Designing a helical minibinder against a lipoyl-binding domain

The site posed a problem of mixed chemistry: its short strands and loops placed nonpolar side chains beside acidic ones and exposed backbone. A binder had to cover the oily patches without stranding polar groups away from water. The target was a lipoyl-binding domain-containing protein from unclassified Candidatus Rokubacteria, and the binder was an 89-residue minibinder that faced it with helices 1 and 4. All structures, and the consequences of every mutation, were computed rather than measured.

Target sequence: MATVERYRFPPDLWYESREHLWVRVERGDAGGAAPDVGRDGAPTVTIGIDEMGQEALGEVVYVDLLGAGAAVRRGAALGSLEAEKMVRPVLAPVSGTLLDVNDALLAAPRLLNSDPYGAGWLVRIRASRWEAERADLLHGDEAVAAWARRELEAER

Starting binder sequence: SEEEEREEAKAELRALAFRLMVAMANPNATVEDKLEIIEQMIEVAKPEDEELAEELEEIAEEVKEAESEEELYDLYMEILEALHKFLLQ

Co-folded model of the target and the binder:
Amino acid sequence: MATVERYRFPPDLWYESREHLWVRVERGDAGGAAPDVGRDGAPTVTIGIDEMGQEALGEVVYVDLLGAGAAVRRGAALGSLEAEKMVRPVLAPVSGTLLDVNDALLAAPRLLNSDPYGAGWLVRIRASRWEAERADLLHGDEAVAAWARRELEAER
Amino acid sequence: SEEEEREEAKAELRALAFRLMVAMANPNATVEDKLEIIEQMIEVAKPEDEELAEELEEIAEEVKEAESEEELYDLYMEILEALHKFLLQ
């Protein structure tokens, strides 16, 4: 667990540093440690906004997301957020096909603020280019803590 | 009522912004497809917020001149920022 000031960054997540997104690689069996992968070996990943990102947004009042079955490329918009402090797109941190959309979040957008790492998740993606694209994500407590410190210093 | 018309315009602008997002993600959507959506935004905005409508018109002209997907995406981001004040009122 990386903790910088009041912000916590759960371990075993990957972080997209510019947009403050977290990426969780889902496990296959309940008892196994192996990723949940499709026939082509592409893992399932869950995407959300990290604690710093949700604080920067302020209270989220409206969320739009692409539906299951949509294909996205890394960097393309897969949704949009309306919040107290800004309106912004959700940019796909990885390429793939959307498998699942958080209907609870669409019905209660403040879940993104109150439970960003849990109930406030956005979408699940079958990450068709995971091995190549994870190189651009932050992983590991030291890298994440260093990044979070730089972000906070830049805000000064 | 005036409040009902404003809320209806917000709902229409949200729907149009979603359609534009879908068009931006669709490799087969043309610049003309995107402009048609932006023009509808302008028509919805005009009776409610003339400043917003004028800003959207300027962005639409830039969309016509855009030379890259990156430039189009930046203009899409400008559209979202322009909508922000109106949607949160």
């Amino acid at each position: 667990m990386a903790t910088v000031e009041r912000y916590r960054f759960p371990p075993d997540l990957w972080y997209e540093s510019r947009e403050h997104l977290w990426v969780r690689v889902e496990r296959g069996d309940a008892g196994g440690a192996a990723p949940d992968v499709g026939r082509d070996g592409a893992p399932t990943v869950t995407i959300g906004i990290d604690e710093m990102g949700q604080e920067a947004l302020g209270e989220v009042v409206y969320v739009d997301l692409l539906g299951a079955g949509a294909a996205v490329r890394r960097g393309a918009a897969l949704g949009s957020l309306e919040a107290e402090k800004m309106v912004r797109p959700v940019l796909a941190p990885v390429s793939g096909t959307l498998l699942d959309v958080n209907d609870a979040l669409l019905a209660a957008p403040r879940l993104l603020n109150s439970d960003p790492y849990g109930a406030g998740w956005l979408v699940r993606i079958r990450a068709s280019r995971w091995e190549a694209e994870r190189a651009d994500l932050l992983h590991g407590d030291e890298a994440v803590a260093a990044w979070a410190r730089r972000e906070l210093e830049a805000e000064r | 009522s005036e409040e009902e018309e404003r809320e209806e315009a917000k709902a229409e602008l949200r729907a149009l912004a979603f359609r534009l997002m879908v068009a931006m993600a669709n490799p087969n959507a043309t610049v003309e497809d995107k402009l048609e959506i932006i023009e509808q935004m302008i028509e919805v905005a005009k009776p409610e917020d003339e400043e917003l409508a004028e800003e959207l018109e300027e962005i639409a002209e830039e969309v016509k001149e855009a030379e890259s997907e990156e430039e189009l995406y930046d203009l899409y981001m400008e559209i979202l920022e322009a909508l922000h004040k109106f949607l949160l009122q």

Each trial was compared with the parent sequence, the best design up to that point. Mutations always refer to the binder.

Trial 1. M21G + L87T + L88E changed both contact helices. Binder M21 had rested against target A77, L78 and G79, while binder L87 and L88 had touched target E82 and E84, respectively. Predicted binding was weaker, and the mutations were dropped. The variant had no reliable docked position. Lost nonpolar surface, a helix loosened by glycine or repulsion from target E84 could each have contributed.

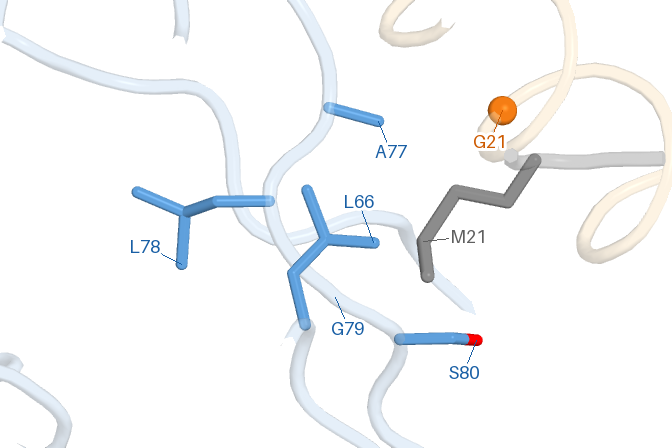
M21G near target A77, L78 and G79, with the old side chain gray, the new one orange and target residues blue. Each close-up shows one of several predicted models, with close polar atoms joined by dashes; the text follows the consensus of the predictions, so the two can differ.

Trial 2. L80I swapped a helix 4 leucine, which lay against target V87 and P89, for its isomer. The result was weaker predicted binding, so leucine stayed. The binder could not be placed with confidence. Isoleucine is equally nonpolar but branches closer to the backbone, which suggested that shape or helix preference mattered here.

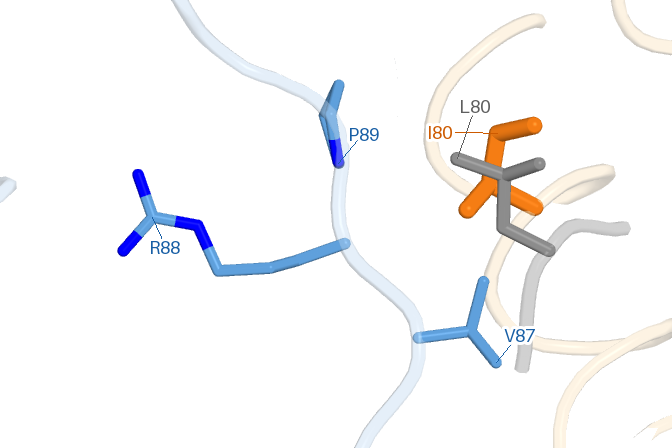
L80I with target V87, R88 and P89.

Trial 3. A25Q lengthened a helix 1 residue that had only grazed target A77. Predicted binding became much stronger, and the variant became the parent sequence. Glutamine lay against target A76 and A77 and hydrogen-bonded to the backbone of A77. Its length and amide tip probably let it engage a loop that alanine could hardly reach.

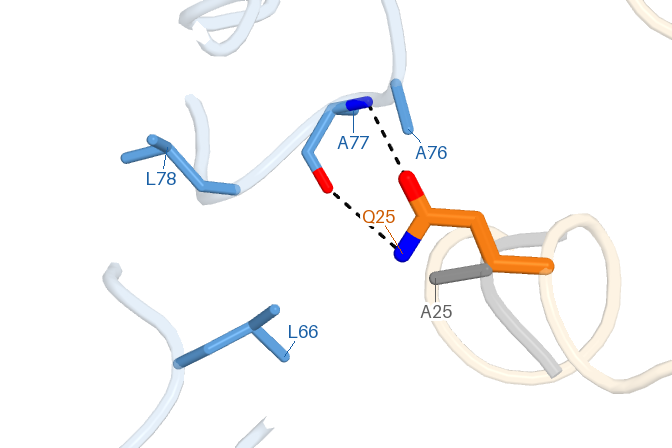
A25Q with target L66, A76, A77 and L78.

Trial 4. R14A shortened the helix 1 arginine that leaned on target Y62 and formed a salt bridge with target E82. This made predicted binding much weaker and was not kept. No dependable complex emerged. Arginine offers both a long stem to lay against an aromatic ring and a charge to pair with an acid, and losing the two together was the likely cause.

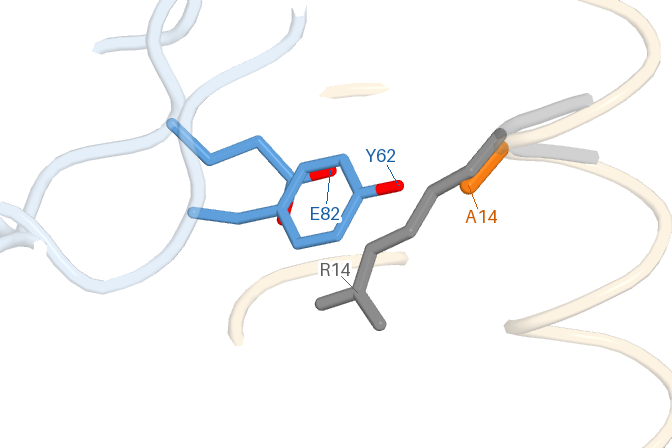
R14A, superimposed on the parent's pose, with target Y62 and E82.

Trial 5. L88K put a charge near the binder's C-terminus, where leucine had contacted target A83 and E84. Stronger binding was predicted, and the mutation joined the parent sequence. Lysine only brushed target E84, with no salt bridge, so direct contacts did not explain the gain. A positive, water-friendly residue may simply have suited this acidic edge.

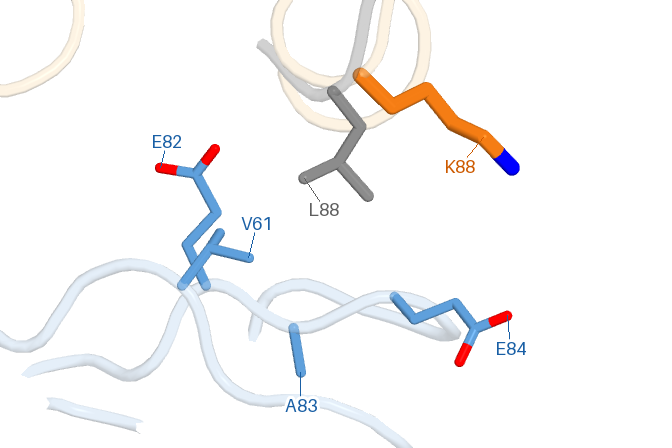
L88K with target V61, E82, A83 and E84.

Trial 6. R14F + L80F + L87E replaced three contact residues. Binder R14 had engaged target Y62 and E82, binder L80 had met target V87 and R88, and binder L87 had rested on target E82. Predicted binding was far weaker, and the parent sequence stood. The variant's placement was uncertain. Removing target E82's positive partner while bringing an acid alongside it was a plausible cause, though the bulkier ring at binder position 80 could also have interfered.

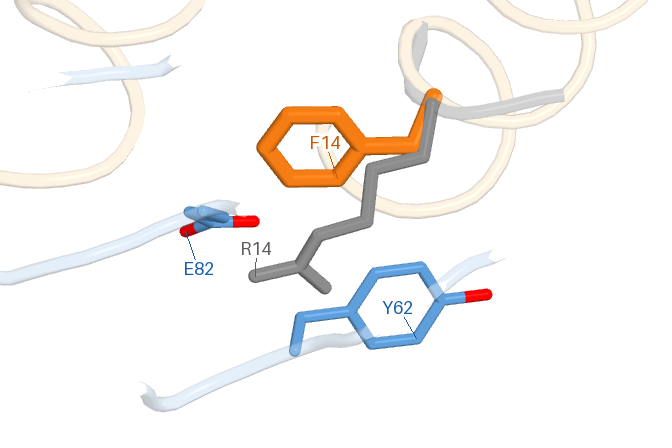
R14F, overlaid on the parent's pose, with target Y62 and E82.

Trial 7. E39D + E55D + Y73M shortened two glutamates that had no lasting target contact and replaced a tyrosine that skimmed target P89 and L91. The set gave stronger predicted binding and was carried forward. Neither aspartate engaged the target, and methionine just reached target A77. Elsewhere, binder M21 gained contact with target L78, and binder E69 formed a salt bridge with target R73. The binder may have settled a little differently, but no single mutation could be credited.

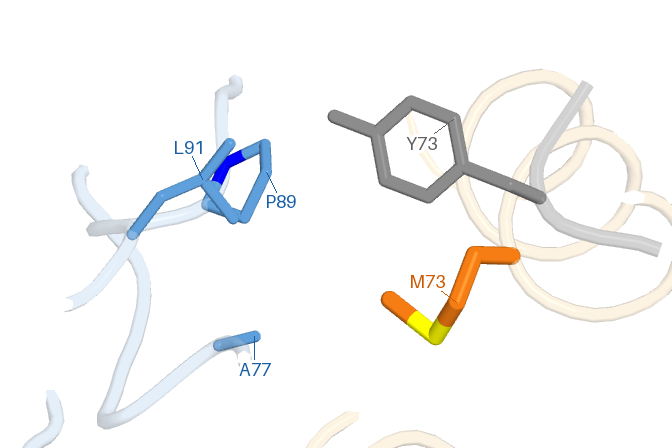
Y73M with target A77, P89 and L91.

Trial 8. E50P + I79V + E81D altered one residue in helix 3 and two in helix 4, none in steady contact with the target. Predicted binding was stronger, and all three entered the parent sequence. The only new contact among them was a light touch of binder D81 on target V87, too little to explain the result. An indirect effect on the binder's fold was possible.

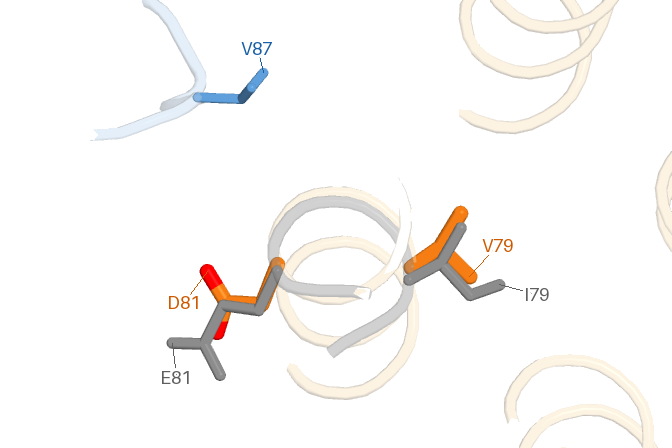
E81D and I79V with target V87.

Trial 9. F18L + Q25A + M73Y changed the phenylalanine covering target D64, L65 and L66, the glutamine bonded to target A77, and the methionine grazing that same alanine. Much weaker binding was predicted, and the set was discarded. There was no trustworthy pose to inspect. Given trial 3, losing the glutamine probably accounted for some of the decline, so the cost of the smaller leucine remained unknown.

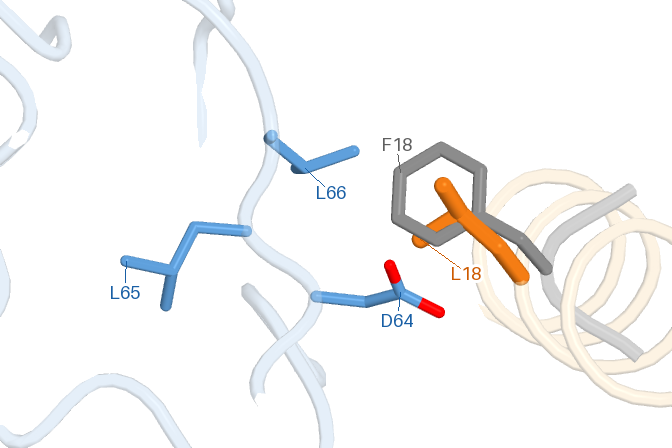
F18L with target D64, L65 and L66.

Trial 10. In F18W + M77Q + L80I, the outgoing binder F18 had covered target D64 to L66, M77 had lain on target P89, and L80 had spanned target V87 to P89. Predicted binding came out much weaker, leaving the parent sequence unchanged. Tryptophan kept the ring's contacts and added target G79, but glutamine merely brushed target V87 and P89, and isoleucine lost P89. Binder M21 also lost target L66 and L78. Poorer cover of the proline, or displacement by the larger ring, may have outweighed the added contact.

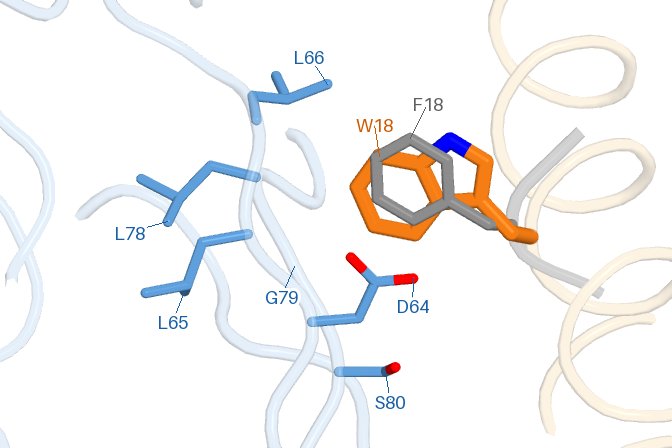
F18W with target D64, L65, L66 and G79.

Trial 11. L80W + D81L + L87Y enlarged three helix 4 residues. Binder L80 had sat on target V87, R88 and P89, binder D81 had grazed target V87, and binder L87 had met target E82. The variant was set aside, with far weaker predicted binding. It lacked a convincing docked arrangement, perhaps because the added bulk kept the helix from lying close to the strands.

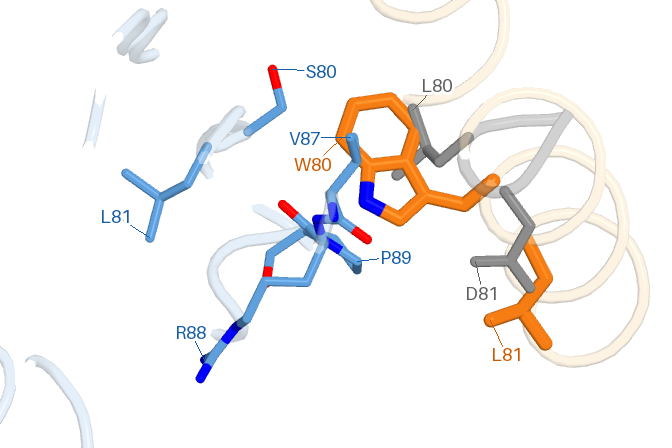
L80W and D81L with target V87, R88 and P89.

Trial 12. E8R + E67K + E69D reversed two charges and shortened an acid. None of the old residues held a steady target contact in the parent sequence, including binder E69, whose earlier salt bridge had not persisted. Predicted binding was essentially unchanged, and the mutations were not adopted. The new residues also stayed clear of the target, consistent with charge mattering little at these positions.

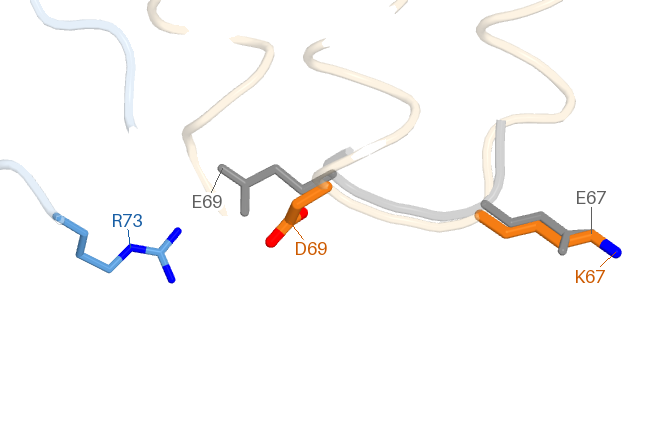
E69D and E67K with target R73.

Trial 13. F18D + L80P + H84F replaced the binder's contacts with target D64 to L66 and V87 to P89, along with its histidine. Binder H84 had nestled against target K85, M86 and V87 and hydrogen-bonded to the backbone of target A83, E84 and M86. Predicted binding was much weaker, so the parent sequence remained. No pose was credible. Each mutation had a possible cost: aspartate could repel target D64, proline disrupts helices, and a phenylalanine ring cannot make histidine's hydrogen bonds.

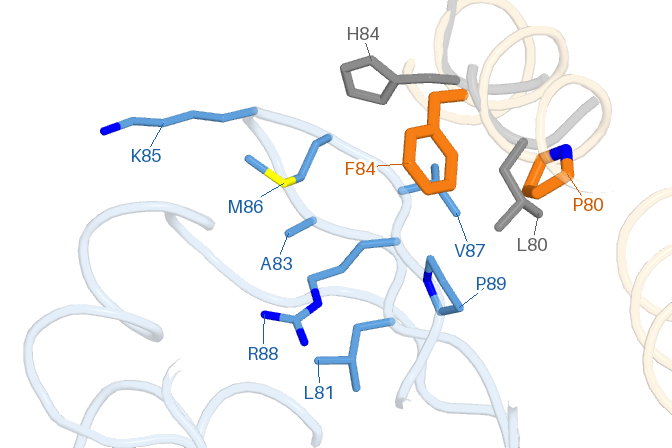
H84F and L80P, laid over the parent's pose, with target A83, K85, M86, V87 and P89.

Trial 14. D74E lengthened a helix 4 acid that had no regular contact with the target. Predicted binding stayed about level, and aspartate was retained. Glutamate found no partner either, as might be expected of a conservative change outside the interface.

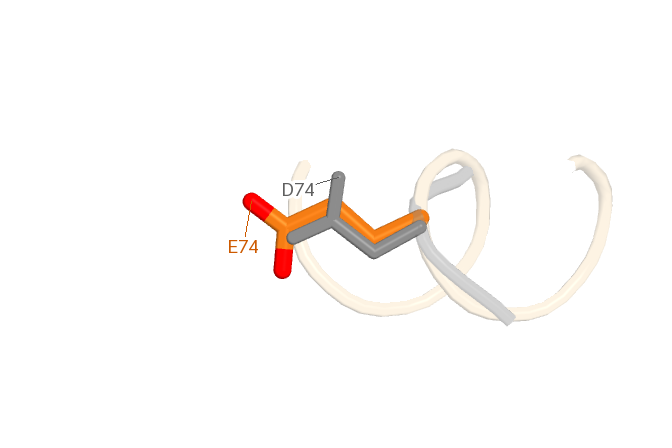
D74E, with no target residue near enough to draw.

Trial 15. A11E added a charge on helix 1, where alanine had made no sustained target contact. It made no clear difference to predicted binding and was not carried forward. Glutamate likewise stayed off the target. Binder H84 lost its hydrogen bond to target A83, which suggested that this one bond was dispensable.

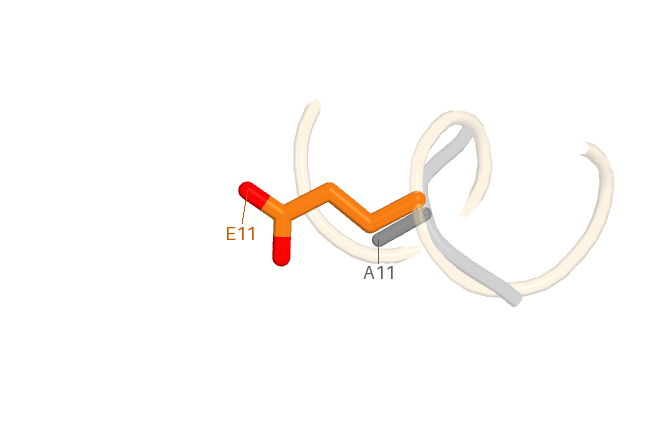
A11E, with no target residue within drawing range.

Trial 16. F18A + M21I + L80K changed three nonpolar residues. Binder F18 had covered target D64 to L66, binder M21 had touched target L66 and A77 to G79, and binder L80 had lain along target V87 to P89. Far weaker binding was predicted, and the set was rejected. The binder found no well-defined position. Nonpolar packing probably suffered on both helices, with lysine also bringing a like charge near target R88.

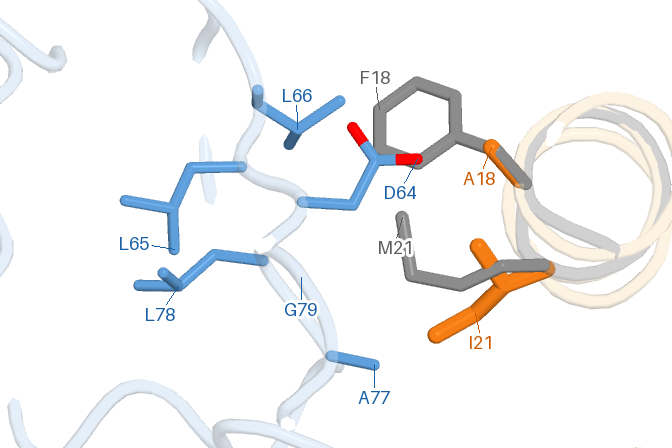
M21I and F18A, placed on the parent's pose, with target D64, L65, L66, A77, L78 and G79.

The best design overall came from trial 8 and carried A25Q + E39D + E50P + E55D + Y73M + I79V + E81D + L88K. Its interface was modelled with confidence, and its predicted binding was much stronger than that of the starting binder.

Final binder sequence: SEEEEREEAKAELRALAFRLMVAMQNPNATVEDKLEIIDQMIEVAKPEDPELAEDLEEIAEEVKEAESEEELMDLYMEVLDALHKFLKQ

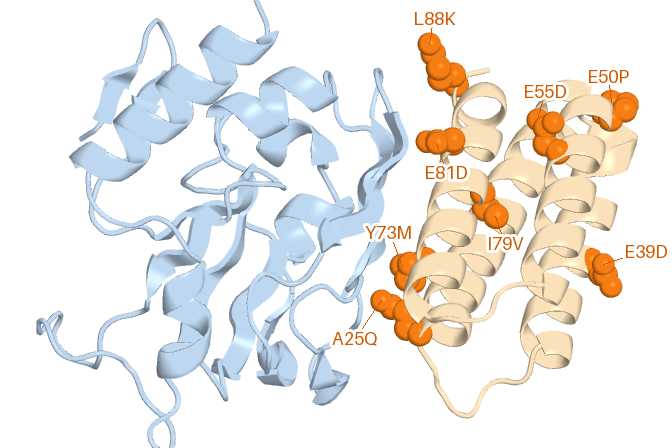
The whole final complex, with the target pale blue, the binder pale orange and side chains that differ from the start as orange spheres.

The predictions favored nonpolar packing bordered by well-placed polar groups. Single mutations gave the clearest evidence: the binder did best with arginine at 14 for target Y62 and E82, glutamine at 25 for the backbone of target A77, leucine at 80 for target V87 to P89, and lysine at 88 near target E84.

The rest of the interface was tested only in combinations. Binder F18 and M21 supplied aromatic and flexible nonpolar cover for target D64 to L66 and A77 to G79. Binder M77 covered target P89, binder H84 hydrogen-bonded to the backbone from target A83 to M86, and binder L87 rested on target E82. The predictions argued against shortening binder R14 or Q25, replacing binder L80 even with its isomer, and combinations that stripped, enlarged or charged the nonpolar contact residues.